The target is a DUF6894 family protein from Hyphomicrobiales.

Target sequence: MSDTPHSQEDAFGLPPQPPSRRFYFDISDGEKLIVDDTGLELDGLQAAQDEAVRGLSEIAKDALPDGVRRDFIVEVRDEGGRKLLRASLSLTVEKL

Starting binder sequence: SKRREEIFDRARRIRREPGVTLRDLVEYLKTLPATPKQRRVIERAERQVEKGESVMITYLHYKLAEAFADEVSVDEAIEWILKRKRQ

Modelled complex:
Amino acid sequence: MSDTPHSQEDAFGLPPQPPSRRFYFDISDGEKLIVDDTGLELDGLQAAQDEAVRGLSEIAKDALPDGVRRDFIVEVRDEGGRKLLRASLSLTVEKL
Amino acid sequence: SKRREEIFDRARRIRREPGVTLRDLVEYLKTLPATPKQRRVIERAERQVEKGESVMITYLHYKLAEAFADEVSVDEAIEWILKRKRQ
């Protein structure tokens, strides 16, 4: 039987280096949410955050401000469907 | 809007087809006449294909579907792609 009082993997078990995991990246441009059914295998939450931010910046550059789409959002989910983080970018133009 | 939902549904059908990639969609769309705006989206997609898998792959499938909404039949695109890949 297990004989350690720390059978939950805490800091003693191993460095918290989870194996690569699948993350799902839903994309919104303020009107429609594109649900990601495929996902990406990445090395952990930081890698998923980096990917969401990189993707968001590319999407924003592509979508030129036209008054219709001002807010871009990438939401990251895990395999269980839990929302882990949201990255957003908003562009506004003020006439002075 | 209802039109954008229709376009997104079509993009999803193409994306779900087994064996069909963004590269395949780009190659099909390059056989069609393209406006400067459409060509710019194709070039964006080509560059992303060269970089590899990313959030942008999913996004660019949908951007291409929007850019070519009036020119592309899902069934024709899939048939062309699958026929070519049987080489």

All structures and binding effects described here are computed predictions, not measurements.

## Candidate 1

S1→V, S54→F, V55→A and Y59→R together give worse predicted binding than the parent, here the starting design. Binder V55 rests against target F25, I27, E51 and G55, whereas A55 reaches only F25. R59 replaces the tyrosine's hydrogen bond to target D62 with a salt bridge, V1 loses a backbone hydrogen bond to target E31, and F54 only grazes target L40. The binder also shifts and loses salt bridges from its R4 and R44, so no single cause stands out.

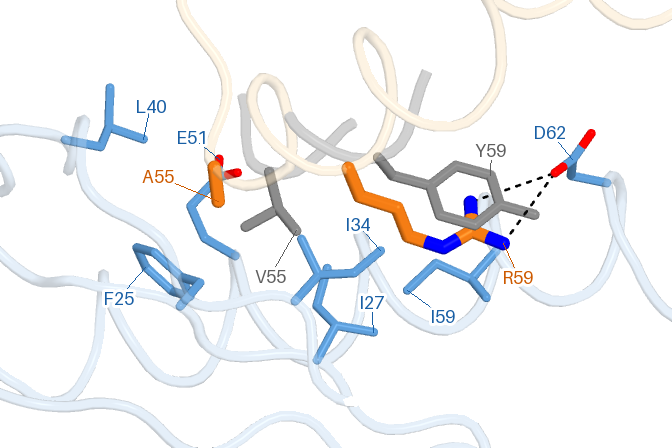
Binder V55→A and Y59→R near target F25, I27, I59 and D62, with old side chains gray, new ones orange and target residues blue. Each close-up shows one of several predicted models, with close polar atoms joined by dashes; the text goes by what most predictions agree on, which may be fewer bonds.

## Candidate 2

When the binder carries R16→Q, V55→I, Y59→M and K63→L, predicted binding drops sharply. Q16 gives up the salt bridge to target D37, and M59 the hydrogen bond to target D62. I55 keeps target F25 and E51 but loses I27 and G55. New nonpolar contacts, including binder L63 against target I59, apparently do not compensate.

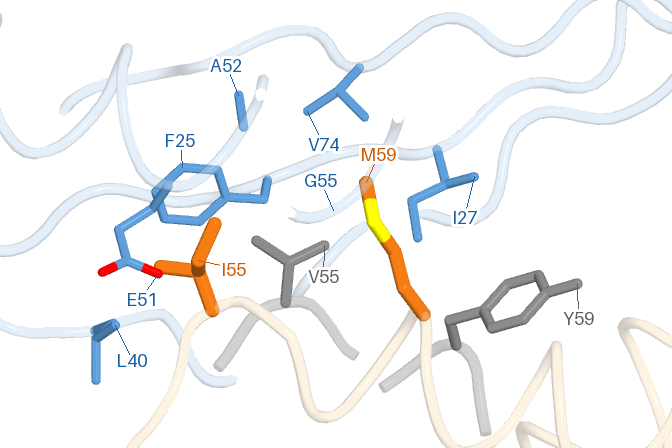
Binder V55→I and Y59→M, with target F25, I27, E51 and G55.

## Candidate 3

The Q48→N, E53→N, S54→L and V55→A variant is expected to bind more strongly than the parent. In the binder loop, N53 hydrogen-bonds to target R54, and L54 takes over the contact with target L40 from E53, plausibly a better match for that nonpolar side chain. A55 touches less of the target than valine does, and N48 only brushes target E58. The binder repositions, pairing its R47 with target D62. No mutation is isolated, and all four carry forward into the new parent.

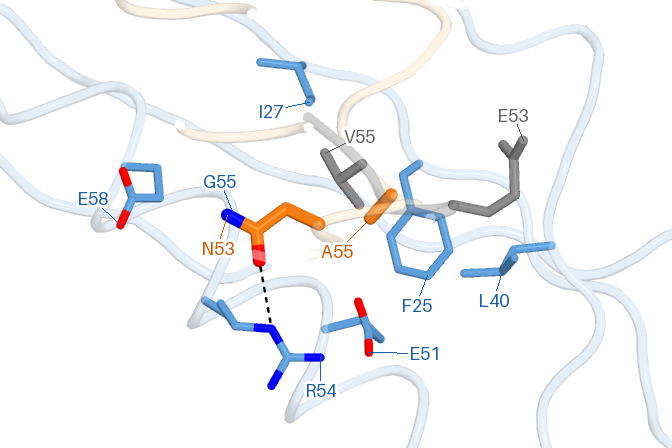
Binder V55→A and E53→N, with target F25, L40, E51 and R54.

## Candidate 4

If the binder acquires M56→E and Y59→Q, the complex is predicted to be far less stable. In the parent, both residues lie against target I27 and I59, and binder Y59 also hydrogen-bonds to target D29. The variant cannot be placed reliably on the target, so its contacts are unknown. Bringing a charge and a polar amide onto this hydrophobic patch is probably costly.

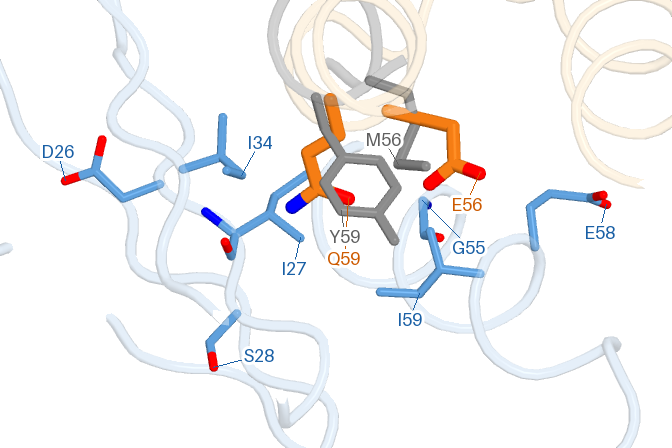
Binder Y59→Q and M56→E overlaid on the parent's pose, with target I27, I34, G55 and I59.

## Candidate 5

In the predictions, R44→N appears to compromise binding severely. Binder R44, in helix 3, forms a salt bridge with target D62, while the variant yields no dependable bound structure. The short, neutral asparagine may be unable to maintain contact with this part of the target helix.

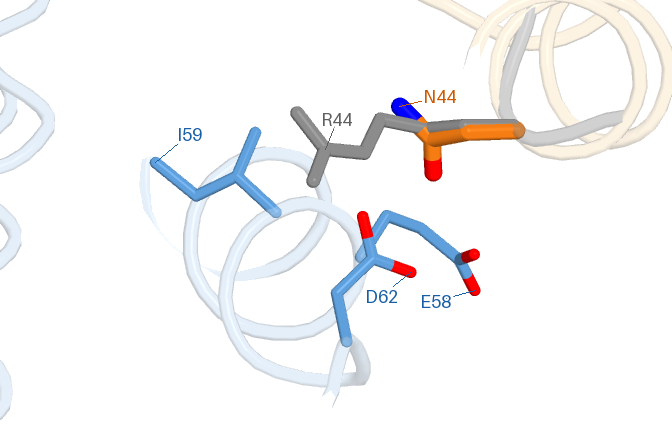
Binder R44→N overlaid on the parent's pose, with target E58, I59 and D62.

## Candidate 6

With R4→E, R16→K, R44→H and R47→M in place, the modelled binder engages the target about as well as the parent, which is retained. Salt bridges from binder R16 to target D37, and from binder R44 and R47 to target D62, disappear. However, H44 still lies against target D62 and hydrogen-bonds to the backbone of target E58, and E4 keeps the contact with target K32. This suggests that contact at position 44 matters more than arginine itself, at least in this combination.

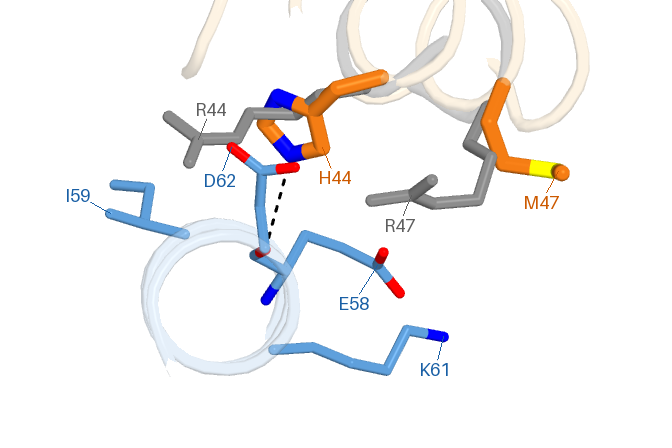
Binder R44→H and R47→M, with target E58, I59, K61 and D62.

## Candidate 7

For M56→F and T58→S, the prediction is better binding. Binder F56 keeps the methionine's contacts with target I27, G55 and I59 and extends to L56 and V74. S58, in helix 4, preserves the threonine's hydrogen bond to target D36. Fuller occupation of the hydrophobic site between the target's helix and strands is a plausible explanation, although the mutations are not tested separately. Both carry forward.

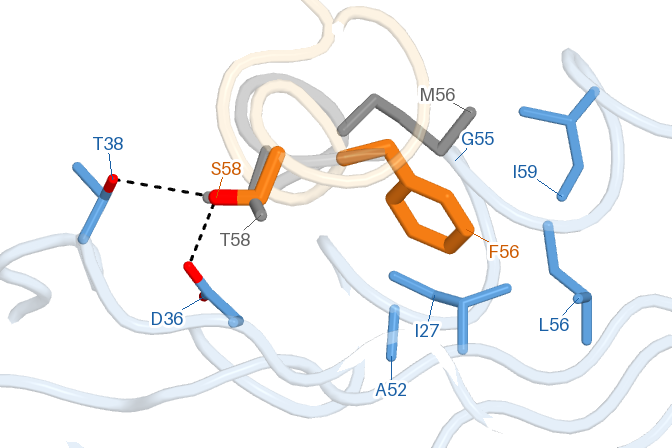
Binder M56→F and T58→S, with target I27, D36, G55, L56 and I59.

## Candidate 8

Introducing R47→Y, A55→P, Y62→D and E66→L lowers predicted binding greatly. Binder Y47 exchanges the salt bridge with target D62 for plain contact and hydrogen-bonds to target E58. Binder D62 puts a carboxylate against target I34 in place of an aromatic ring, probably a poor match. P55 adds target L40 to its contact with F25, and L66 removes a like-charge pairing with target E31, but any benefit from these changes is outweighed.

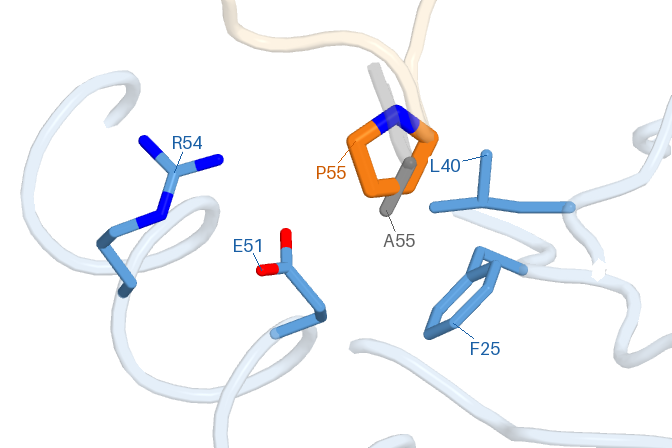
Binder A55→P, with target F25, L40, E51 and R54.

## Candidate 9

The N53→Q variant is expected to bind more weakly than the parent. In this parent, binder N53 only skims target R54, G55, E58 and I59. The longer glutamine settles against target G55, and binder R16 gains a hydrogen bond to the backbone of target D37. These added contacts do not explain the decline.

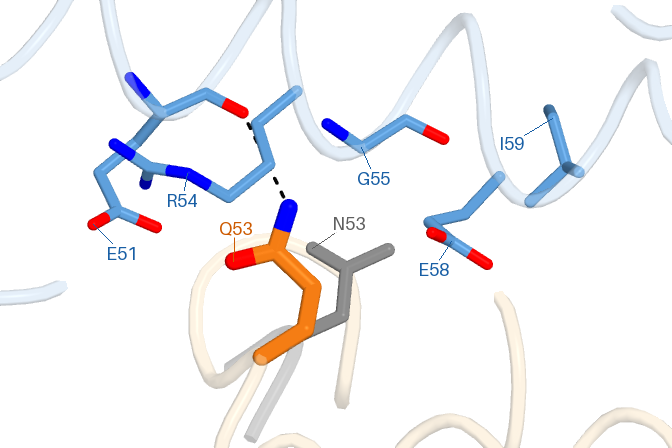
Binder N53→Q, with target R54, G55, E58 and I59.

## Candidate 10

Once the binder acquires R15→F, the modelled complex is less stable. Binder R15, in helix 1, makes a salt bridge with target D37 and a hydrogen bond to target T38. Phenylalanine touches the same residues but can form neither interaction, which suggests that this polar target loop needs a polar partner.

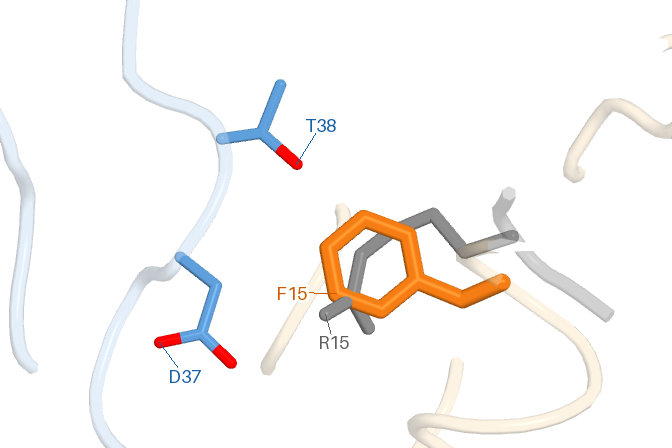
Binder R15→F, with target D37 and T38.

## Candidate 11

By computation, A55→E with Y59→R appears to weaken binding drastically. In the parent, A55 sits against target F25, while Y59 covers target I27, I34 and I59 and hydrogen-bonds to D29. No trustworthy pose emerges for the variant. As in candidate 4, the likely difficulty is charge introduced at largely nonpolar contacts.

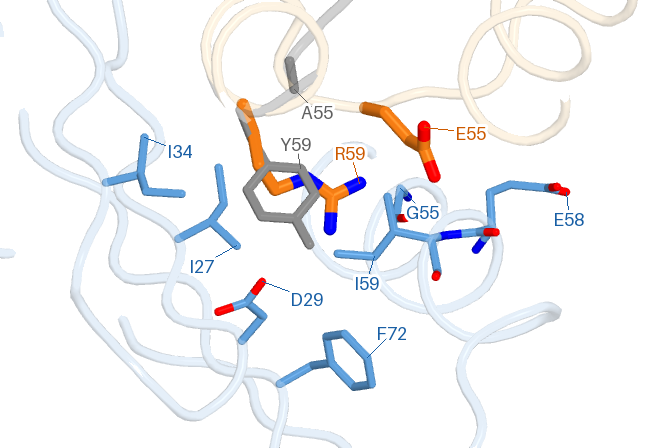
Binder Y59→R and A55→E overlaid on the parent's pose, with target I27, D29, I34 and I59.

## Candidate 12

With N48→A, A55→I, F56→M and E71→D, the binder is predicted to engage the target less well than the parent. M56 makes only glancing contacts and no longer reaches target L56 or V74, while I55 adds contact with target E51. Binder positions 48 and 71 have little or no contact before or after. Loss of the aromatic ring is the most plausible cause, though it is not isolated.

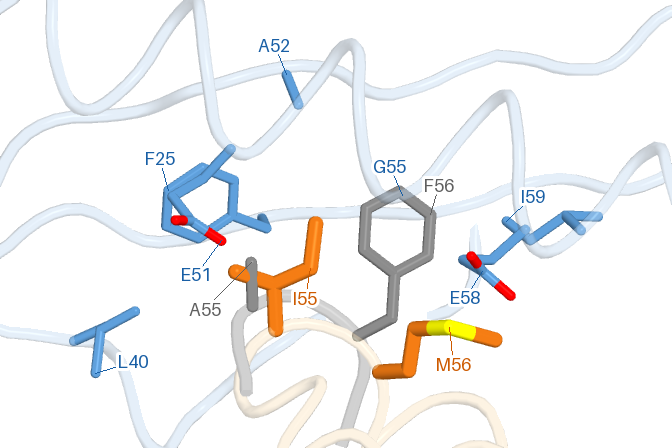
Binder F56→M and A55→I, with target F25, E51, G55 and I59.

## Candidate 13

The computed result for F8→K and F56→L is worse binding. Binder L56 keeps target G55 and I59 but loses target I27, L56 and V74, and K8 in helix 1 comes to lie against target I34. Backbone hydrogen bonds from binder K51 and G52 to target R54 also disappear. Leucine seems too small to fill the phenylalanine site, although the lysine may contribute.

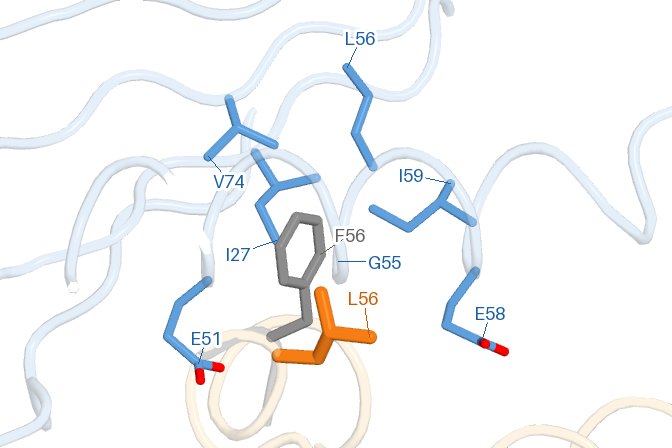
Binder F56→L, with target I27, G55, L56, I59 and V74.

## Candidate 14

Making T21→S, A55→V, F56→M and S58→I sends predicted binding down steeply. The binder moves so that V55 contacts target I27, G55 and V74, previously covered by F56, while M56 lies against target E58 and I59. I58 has no hydroxyl to bond with target D36, and S21 stays off the interface. The backbone hydrogen bonds to target R54 are lost too, so the penalty probably has several sources.

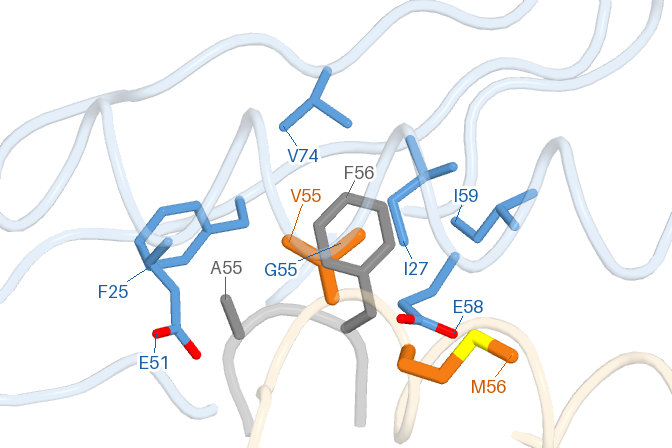
Binder A55→V and F56→M, with target F25, I27, G55, I59 and V74.

## Candidate 15

The K63→E variant is predicted to bind more strongly than the parent. This charge reversal in binder helix 4 exchanges a salt bridge with target D29 for one with target K32, although it leaves E63 near the like charge of D29. Binder F56 and Y59 both gain contact with target F72, and binder E66 no longer sits close to target E31. Together these changes seem to outweigh the repulsion, and E63 carries forward.

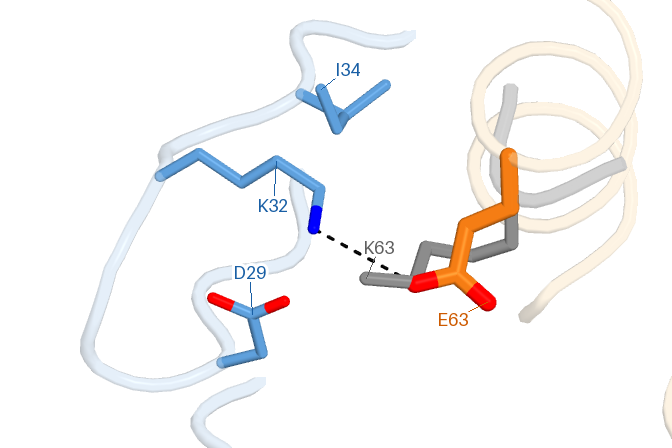
Binder K63→E, with target D29, K32 and I34.

## Candidate 16

If the binder takes on G52→N, the complex is expected to be about as stable as before. Either residue at this loop position hydrogen-bonds to target R54 through its backbone, which may be why the added side chain matters little. Binder R15 loses its hydrogen bond to target T38 without evident cost. The parent keeps glycine.

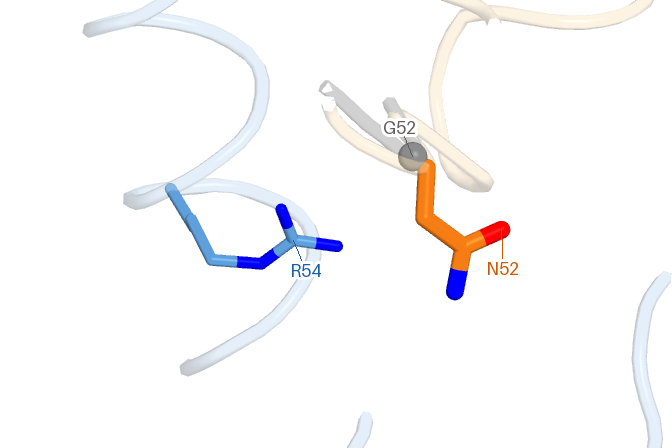
Binder G52→N, with target R54.

## Candidate 17

As modelled, D9→R with N53→G appears to impair binding. Binder N53 lies against target G55 and hydrogen-bonds to its backbone, whereas glycine hardly meets the target. The neighbouring backbone hydrogen bonds to target R54 also vanish. Binder position 9 makes no lasting contact in either form, so a less well anchored loop is the likelier explanation.

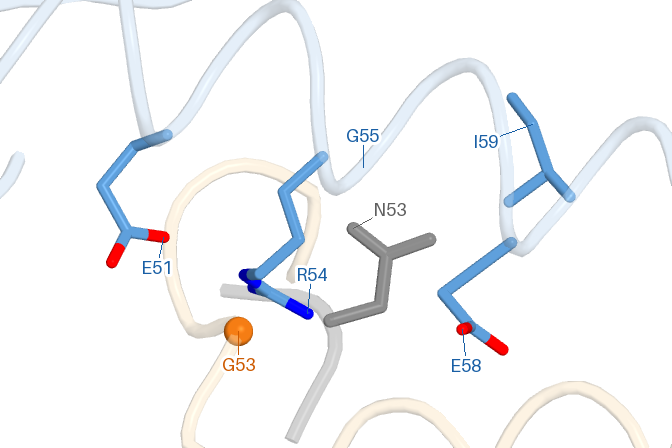
Binder N53→G, with target E51, R54 and G55.

## Candidate 18

With R47→E in place, predicted engagement of the target is poorer than for the parent. Binder R47, in helix 3, forms a salt bridge with target D62. Glutamate pairs with target K61 instead but sits near the acidic target residues E58 and D62, and binder F56 and Y59 lose contact with target F72. Repulsion probably outweighs the new pairing.

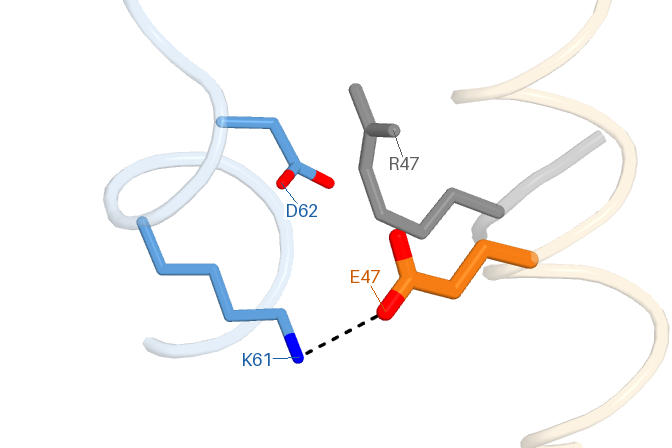
Binder R47→E, with target K61 and D62.

## Candidate 19

For K51→L with E66→L, the prediction is much worse binding. Binder L51, in helix 3, keeps the backbone hydrogen bond to target R54 and the contact with target E58, while L66 loses only a marginal contact with target K32. Binder N53 also disengages from target G55. Removing a positive charge beside target E58 may contribute, but the contacts do not account for so large a loss.

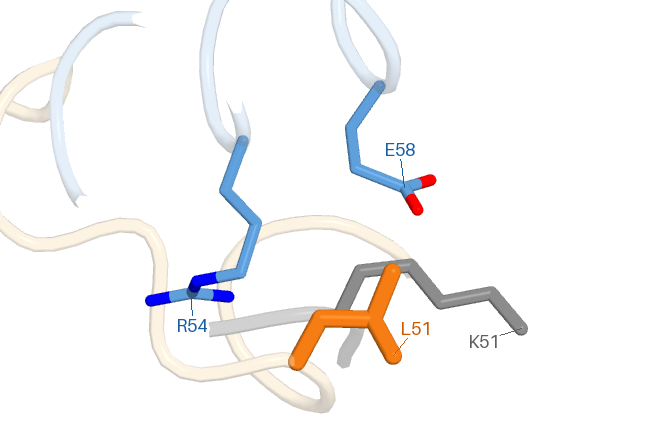
Binder K51→L, with target R54 and E58.

## Final design and target preferences

Candidate 15 is the best design, with far better predicted binding than the start and a confidently modelled interface. It carries Q48→N, E53→N, S54→L, V55→A, M56→F, T58→S and K63→E.

Final binder sequence: SKRREEIFDRARRIRREPGVTLRDLVEYLKTLPATPKQRRVIERAERNVEKGNLAFISYLHYELAEAFADEVSVDEAIEWILKRKRQ

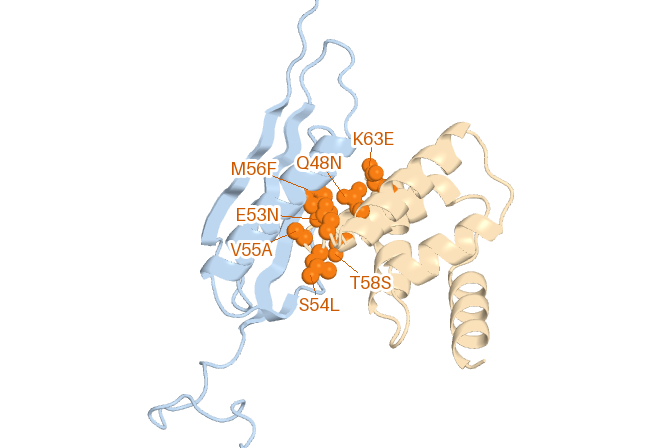
The whole final complex, with the target pale blue, the binder pale orange and side chains that differ from the start as orange spheres.

The predictions favor an aromatic core, with binder F56 against target I27, G55, L56, I59, F72 and V74, and binder Y59 covering target I27, I34 and F72 while hydrogen-bonding to D29. Beside it, they favor nonpolar L54 on target L40, small A55 on target F25, a hydroxyl at binder position 58 for target D36, and Y62 on target I34. These preferences rest on combined mutations, so individual contributions remain uncertain.

Around the core, the predictions favor matched polar groups: binder N53 at target G55, R15 at target D37 and T38, and E63 at target K32. Binder R44, R47 and K51 face the acidic helix bearing target E58 and D62, although H44 with M47 is tolerated in one combination. The backbone of binder residues 51 and 52 holds target R54.

The changes to avoid, by prediction, are charged residues at binder positions 55, 56 and 59, methionine or leucine in place of F56, glutamine or glycine at 53, phenylalanine at 15, asparagine at 44 and glutamate at 47.